The site on SH3 domain-binding glutamic acid-rich-like protein posed a mixed chemical problem. A binder had to fit a loop of mostly small residues with exposed backbone, cover the nonpolar side chains beside it, and accommodate both acidic and basic groups nearby. None of these binders was made or assayed; all structures and binding effects were computed.

Target sequence: MVIKVYIASSTGYIAIKKHQQAVVSFLEANRISFQEVDITMLEEQRQWMYRNIPKDKQPEKGNPPPPQIFNDDHYCGDYEDFFQSKEDNTVFAFLGLSERF

Starting binder: MTKREIRRKIRRLNRQIDAVEDRFSELLHIAAGGNPANMHLPDATLEEVLANMLARNPGGVGEALAAEYEMLFFREVALSARYKYYRQLLRRL

Modelled complex:
């Protein structure tokens, strides 16, 4: 199992940058193993991300912005989903990690 | 290097990245002519941003905007690579 966080190193939108940093900083602080996938220059990875986000999470216009969180090829959620899992104290379940305490 | 030295480099790099992002916001706003309807969606590629700057801003303005945006784009890519390197280094200590 590999947690992958899709991010963009150049966005032009400070809110997206802040959301990406919040996710990455949380995973680092909790010593959760993960890989960053930077979609800025990697068109194939960008398109894979868009294709693998569930339809009900897709915006009506444009494409879903980073960060996007996967466990292997299973979609975990976006920043709002991640933030809610922290508030609910269910982050490990959100990431699809260990069901044990 | 010490954890303190690494943290200092990370903070400096983050400030430099923030400055680039602030300048991107200014360039995109200028290119949109102050009209929010002309702003790119967050999913725009570098090529799309540059093409729109040229198309919407005649008289040499689009070229100047595009040149600065492209330079800053690659600067941020380089800064982000260093930022990631030092973050990973700090994790190993």
């Amino acid at each position: 199992m590999v947690i992958k966080v899709y991010i963009a190193s150049s966005t032009g939108y400070i809110a997206i940058k802040k959301h990406q940093q919040a996710v990455v900083s949380f995973l680092e602080a909790n010593r959760i193993s993960f890989q960053e996938v930077d979609i800025t220059m990697l068109e194939e990875q960008r398109q894979w991300m868009y294709r693998n986000i569930p339809k009900d999470k897709q915006p009506e216009k444009g494409n879903p912005p980073p960060p996007q969180i996967f466990n292997d090829d299973h979609y975990c959620g976006d920043y709002e989903d991640f933030f809610q899992s922290k508030e609910d104290n269910t982050v490990f379940a959100f990431l699809g990690l260990s069901e044990r305490f | 290097m010490t954890k303190r030295e690494i943290r200092r480099k990370i903070r400096r790099l983050n400030r430099q990245i923030d400055a680039v992002e602030d300048r991107f916001s200014e360039l995109l706003h200028i290119a949109a002519g102050g009209n929010p309807a002309n702003m790119h969606l967050p999913d725009a590629t570098l090529e799309e941003v540059l093409a729109n700057m040229l198309a919407r801003n005649p008289g040499g303005v689009g070229e100047a905007l595009a040149a600065e945006y492209e330079m800053l784009f690659f600067r941020e890519v380089a800064l982000s690579a260093r930022y990631k390197y030092y973050r990973q280094l700090l994790r190993r200590l």

The 93-residue minibinder met the target through its first and third helices and a loop. Each mutant was compared with the baseline, the best design up to that point. Residues belong to the binder unless assigned to the target.

## Mutant 1: positions 24 and 80

With glutamate in place of Phe24 and methionine in place of Ser80, the binder ended up with worse predicted binding. Phe24 had rested on target Gly12, and Ser80 on target Ser9. The mutant could not be placed reliably, so neither its contacts nor the responsible substitution could be identified.

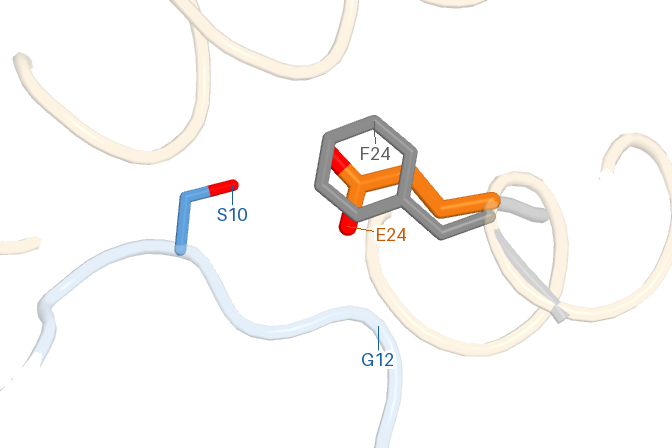
Glutamate (orange) in place of Phe24 (gray), overlaid on the baseline pose, with target Ser10 and Gly12 (blue). These views use one predicted model apiece and draw its polar contacts as dashes; the text goes by what most predictions agree on, which may be fewer bonds.

## Mutant 2: positions 21 and 77

Where serine stood in place of Glu21 and isoleucine in place of Val77, predicted affinity climbed. Position 21 gave up hydrogen bonds to the backbone of target Thr11 and Gly12, while Phe24 and Leu28 gained packing on that loop. Val77 had only grazed target Ser9, whereas Ile77 reached target Ser10, Thr40 and Met41. Closer packing probably outweighed the lost bonds, and both substitutions were carried forward.

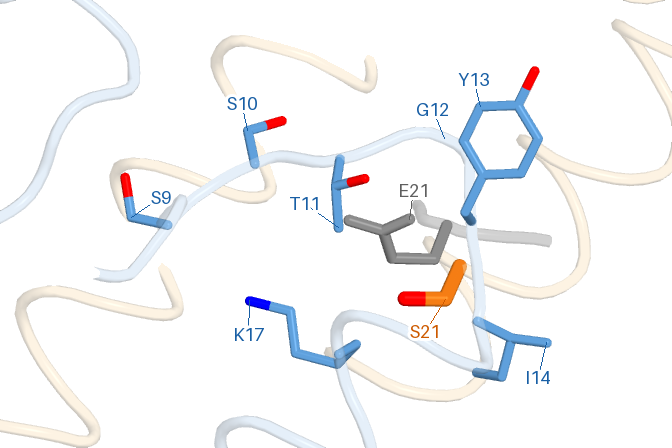
Serine in place of Glu21, with target Thr11, Gly12, Ile14 and Lys17.

## Mutant 3: positions 73 and 87

Glutamine in place of Phe73, with lysine in place of Arg87, was strongly unfavorable for predicted binding. Phe73 had covered target Ser10, Thr40 and Met41, and Arg87 had formed salt bridges with target Glu28 and Glu36. Both replacements made only marginal contact, even though lysine kept the positive charge. Either loss could have accounted for the decline.

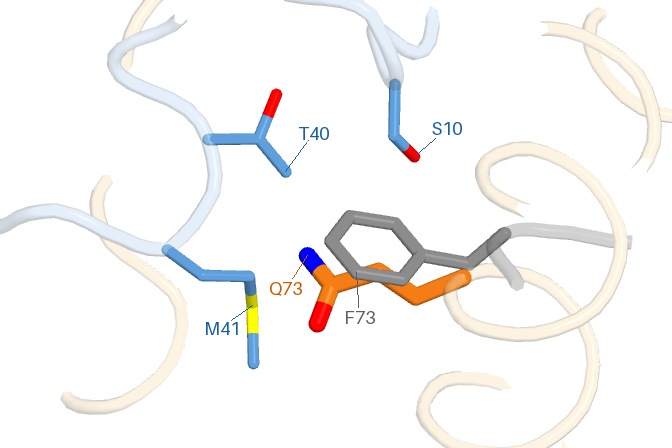
Glutamine in place of Phe73, with target Ser10, Thr40 and Met41.

## Mutant 4: position 40

As for leucine in place of His40, the binder was predicted to bind far worse. His40, in the loop, had hydrogen-bonded through its backbone to target Tyr13. Leucine has the same backbone groups, and no dependable model of the complex emerged, so the contacts left the loss unexplained.

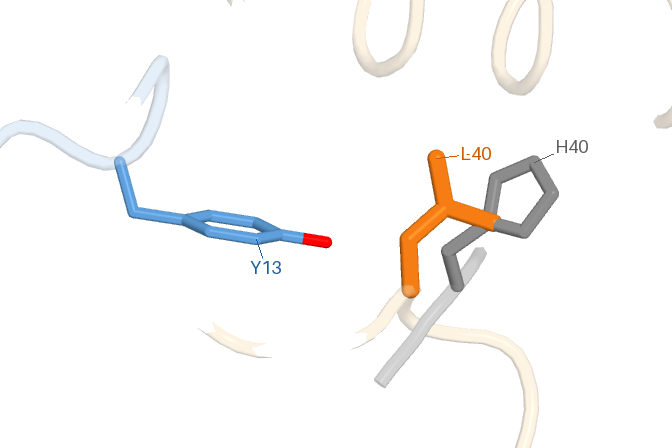
Leucine in place of His40, with target Tyr13.

## Mutant 5: positions 41 and 74

With serine in place of Leu41 and leucine in place of Phe74, computed affinity fell. Leu41 had lain against target Lys61, but the small, polar serine only brushed target Tyr13. Position 74 lost its light contact with target Met41, and Asp43 left target Gly62. Reduced packing at either site may have contributed.

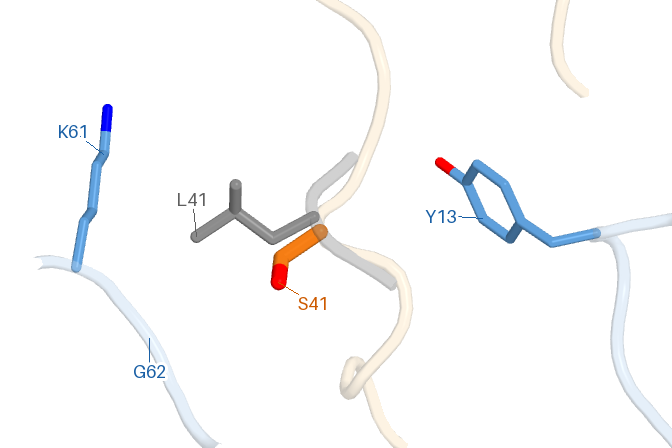
Serine in place of Leu41, with target Tyr13, Lys61 and Gly62.

## Mutant 6: position 74

The predicted effect of valine in place of Phe74 was unfavorable. The ring had touched target Met41 only lightly, and valine made no consistent contact. A large side chain may have been needed to reach the methionine or to support neighboring binder residues.

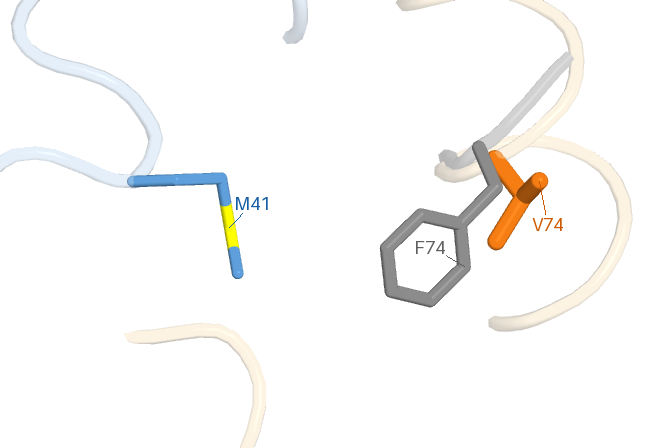
Valine in place of Phe74, with target Met41.

## Mutant 7: position 24

With methionine in place of Phe24, the binder ended up with far better predicted binding. Both residues packed from the first helix against target Thr11 and Gly12, so the contacts alone did not explain the gain. A flexible, nonpolar chain may have fitted this backbone better than a rigid ring, without the charge of the glutamate tried earlier. Met24 joined the baseline.

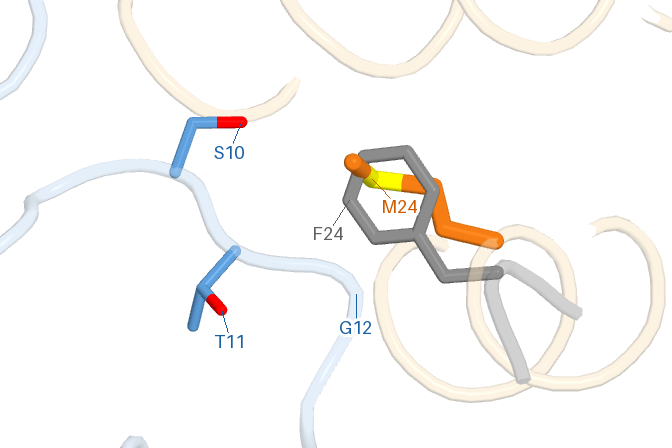
Methionine in place of Phe24, with target Ser10, Thr11 and Gly12.

## Mutant 8: position 84

Where arginine was put in place of Lys84, modelled affinity was preserved. This third-helix position kept its packing on target Glu36 and added a salt bridge to target Asp38. Elsewhere, Glu76 and Arg91 gained polar contacts, but Arg87 lost its bridge to target Glu36, possibly offsetting the gains. The baseline was unchanged.

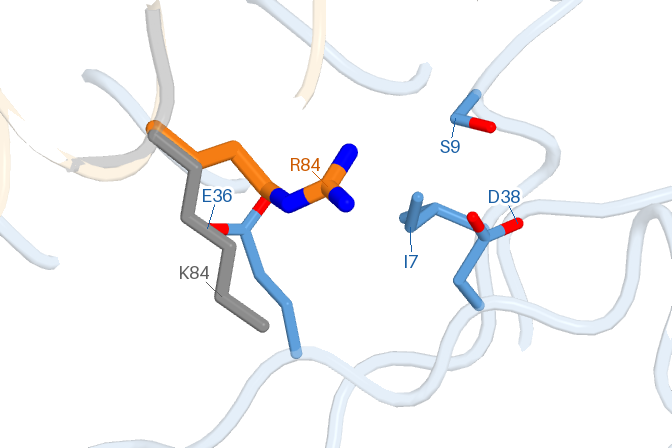
Arginine in place of Lys84, with target Glu36 and Asp38.

## Mutant 9: position 22

Glutamate in place of Asp22 was neutral for predicted binding and was not kept. Both acids merely skimmed target Ile14, consistent with a peripheral position.

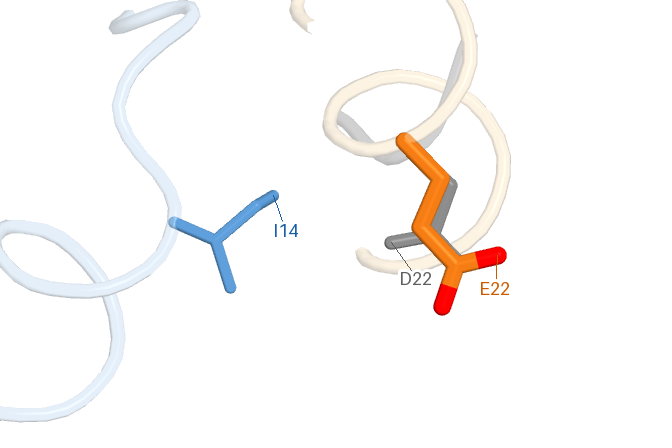
Glutamate in place of Asp22, with target Ile14.

## Mutant 10: positions 40 and 84

As for proline in place of His40 together with arginine in place of Lys84, the binder was predicted to bind better. Pro40 retained the backbone hydrogen bond to target Tyr13, and Arg84 again bridged to target Asp38. Met39 gained packing on target Tyr13, and Tyr69 bonded to the backbone of target Gly12. Because Arg84 alone had been neutral, the gain pointed to proline, which may have stiffened the loop in a way that histidine and leucine could not. Both substitutions were carried forward.

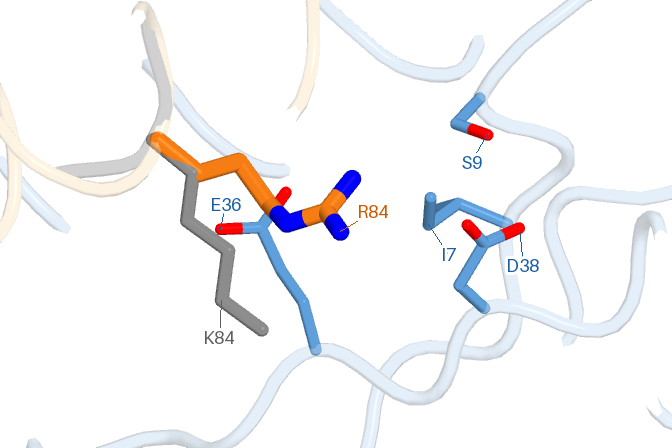
Arginine in place of Lys84, with target Ile7, Ser9, Glu36 and Asp38.

## Mutant 11: position 43

With isoleucine in place of Asp43, predicted affinity dropped. Aspartate had hydrogen-bonded to both the backbone and side chain of target Asn63. Isoleucine instead lay against target Asn63 and Pro66 and bonded through its backbone to target Arg46. These contacts apparently did not make up for the lost polar bonds and the rearranged packing of Leu41 and Pro42.

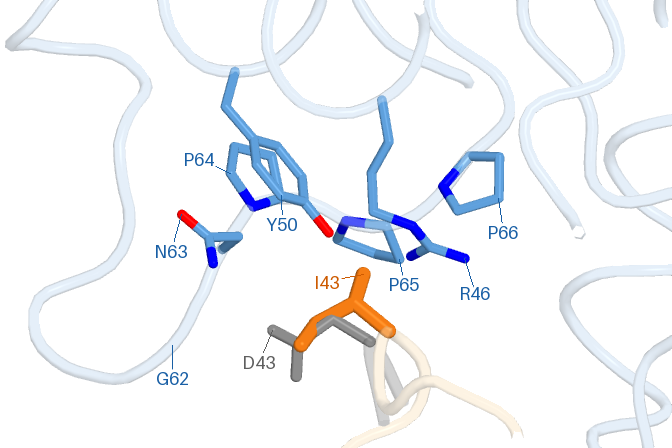
Isoleucine in place of Asp43, with target Arg46, Gly62, Asn63 and Pro66.

## Mutant 12: positions 22 and 84

The computed effect of leucine in place of Asp22 and histidine in place of Arg84 was neutral. Position 22 remained at the fringe of target Ile14. Histidine lost the bridge to target Asp38 and scarcely reached target Glu36, again suggesting that this bridge added little. Neither substitution was retained.

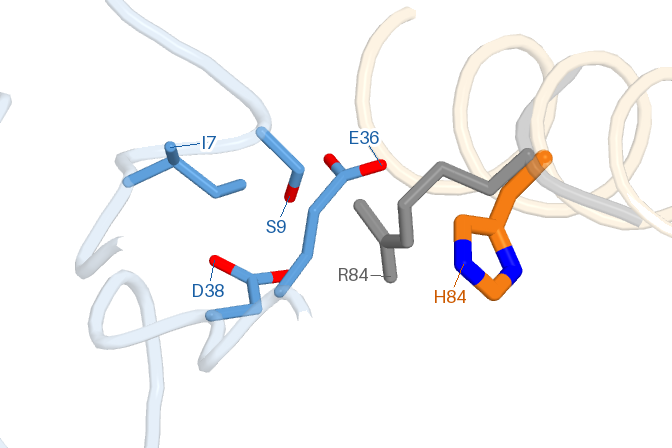
Histidine in place of Arg84, with target Glu36 and Asp38.

## Mutant 13: positions 14 and 18

With tyrosine in place of Asn14 and glutamate in place of Asp18, the binder was predicted to bind about as well as before. Tyrosine made fuller contact with target Gln21, which also gained a hydrogen bond from Tyr83, but position 18 lost its salt bridge to target Lys17. The changes may have cancelled, and the baseline stood.

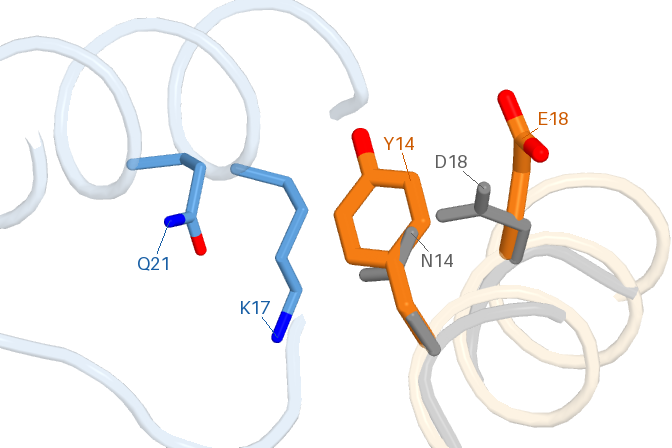
Tyrosine in place of Asn14 and glutamate in place of Asp18, with target Lys17 and Gln21.

## Mutant 14: positions 42 and 87

Where leucine stood in place of Pro42 and aspartate in place of Arg87, predicted affinity fell sharply. Leu42 kept contact with target Pro65 and added target Tyr13, but Asp87 lost the bridge to target Glu28, and the binder shifted on the target. Charge repulsion and a looser loop were both plausible causes.

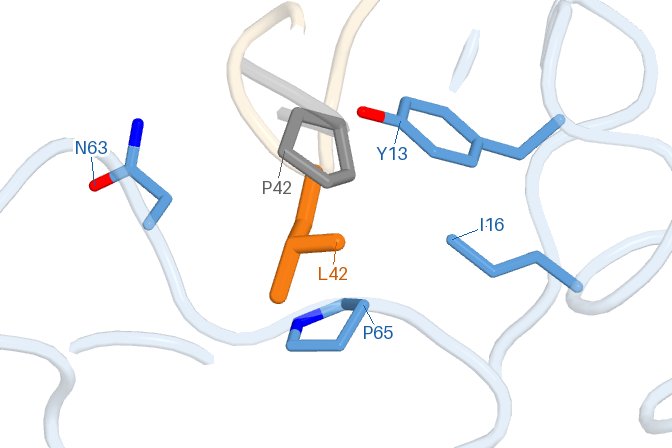
Leucine in place of Pro42, with target Tyr13 and Pro65.

## Mutant 15: positions 28 and 76

Isoleucine in place of Leu28, with aspartate in place of Glu76, was neutral for modelled binding. Ile28 still covered target Gly12 and Tyr13, and Asp76 kept the hydrogen bonds to target Ser10 and Thr11. Target Lys17 exchanged Asp18 for Asp76 as its salt-bridge partner, probably an even trade. Neither substitution was kept.

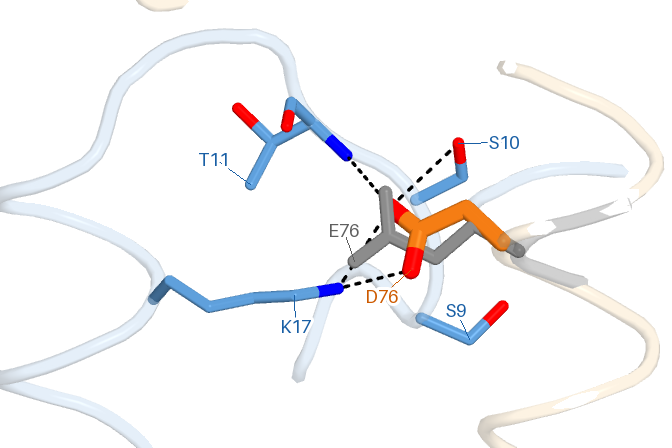
Aspartate in place of Glu76, with target Ser10, Thr11 and Lys17.

## Mutant 16: positions 73 and 80

With glutamine in place of Phe73 and glutamate in place of Ser80, the binder ended up with far worse predicted binding. Gln73 touched target Ser10 but no longer covered target Thr40 and Met41. Glu80 bridged to target Lys17 but lost serine's hydrogen bond to the backbone of target Ser9. This second large decline with Gln73 implicated the missing ring, although that substitution was never examined alone.

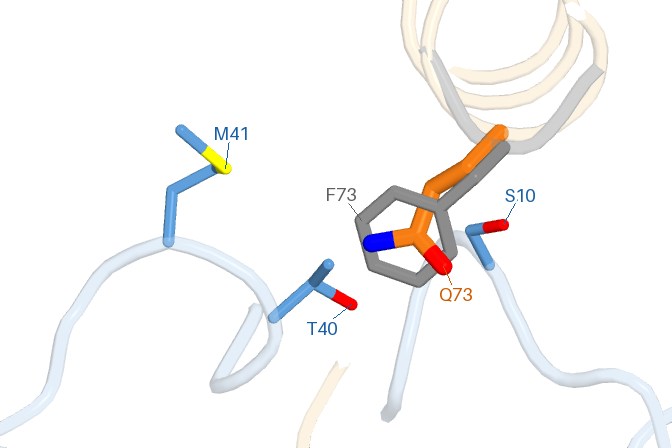
Glutamine in place of Phe73, with target Ser10, Thr40 and Met41.

## Mutant 17: positions 21 and 69

Where asparagine was put in place of Ser21 and leucine in place of Tyr69, computed affinity dropped steeply. Position 21 moved its contact from target Lys17 to target Ile14. Leucine, lacking a hydroxyl, lost the bond to the backbone of target Gly12. Met24, Met39 and Glu76 also lost contacts, suggesting a wider disturbance along that target loop.

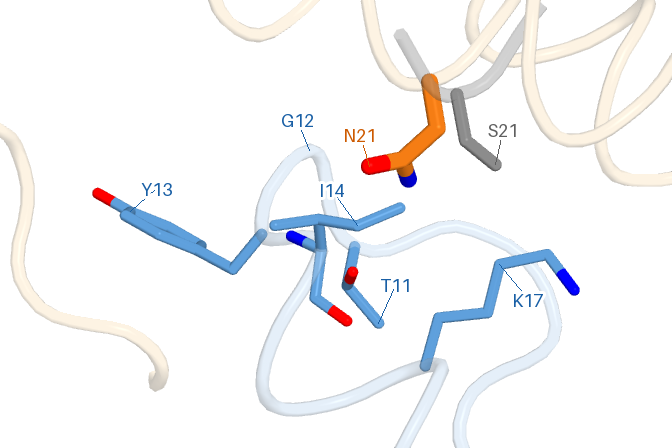
Asparagine in place of Ser21, with target Gly12, Ile14 and Lys17.

## Best design and interface requirements

Mutant 10 was the best design, with far better predicted binding than the start. It carried Ser21, Met24, Pro40, Ile77 and Arg84.

Final binder: MTKREIRRKIRRLNRQIDAVSDRMSELLHIAAGGNPANMPLPDATLEEVLANMLARNPGGVGEALAAEYEMLFFREIALSARYRYYRQLLRRL

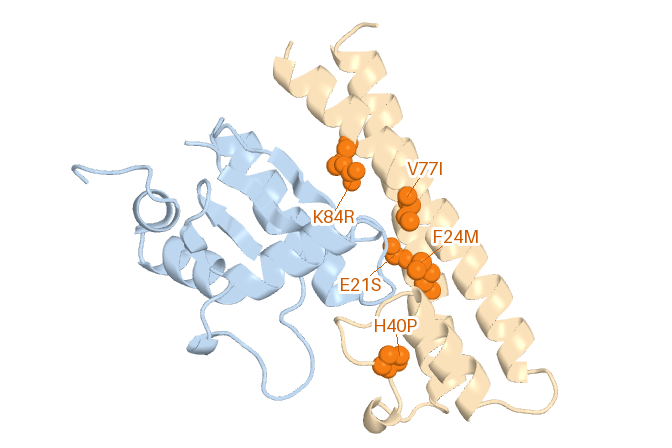
The final complex, with the target in pale blue, the binder in pale orange and side chains that differ from the start as orange spheres.

The predictions favored a close fit around the target loop from Ser9 to Tyr13. Flexible, nonpolar Met24 was the clearest single gain, while hydrophobic Phe73, Phe74 and Ile77 together covered the adjacent target Thr40 and Met41. Paired substitutions suggested keeping small serines at 21 and 80 and a hydrogen-bonding tyrosine at 69. In the binder loop, the models preferred rigid Pro40 and polar Asp43, the latter facing target Asn63. Arginine at 87 appeared to suit target Glu28, whereas positions 22 and 84 tolerated varied side chains.

The predictions argued directly against leucine at 40, isoleucine at 43 and valine at 74. Less directly, they disfavored a polar residue at 73, larger residues at 21 or 80, and acids at 24 or 87. An added salt bridge was not enough by itself to improve predicted binding.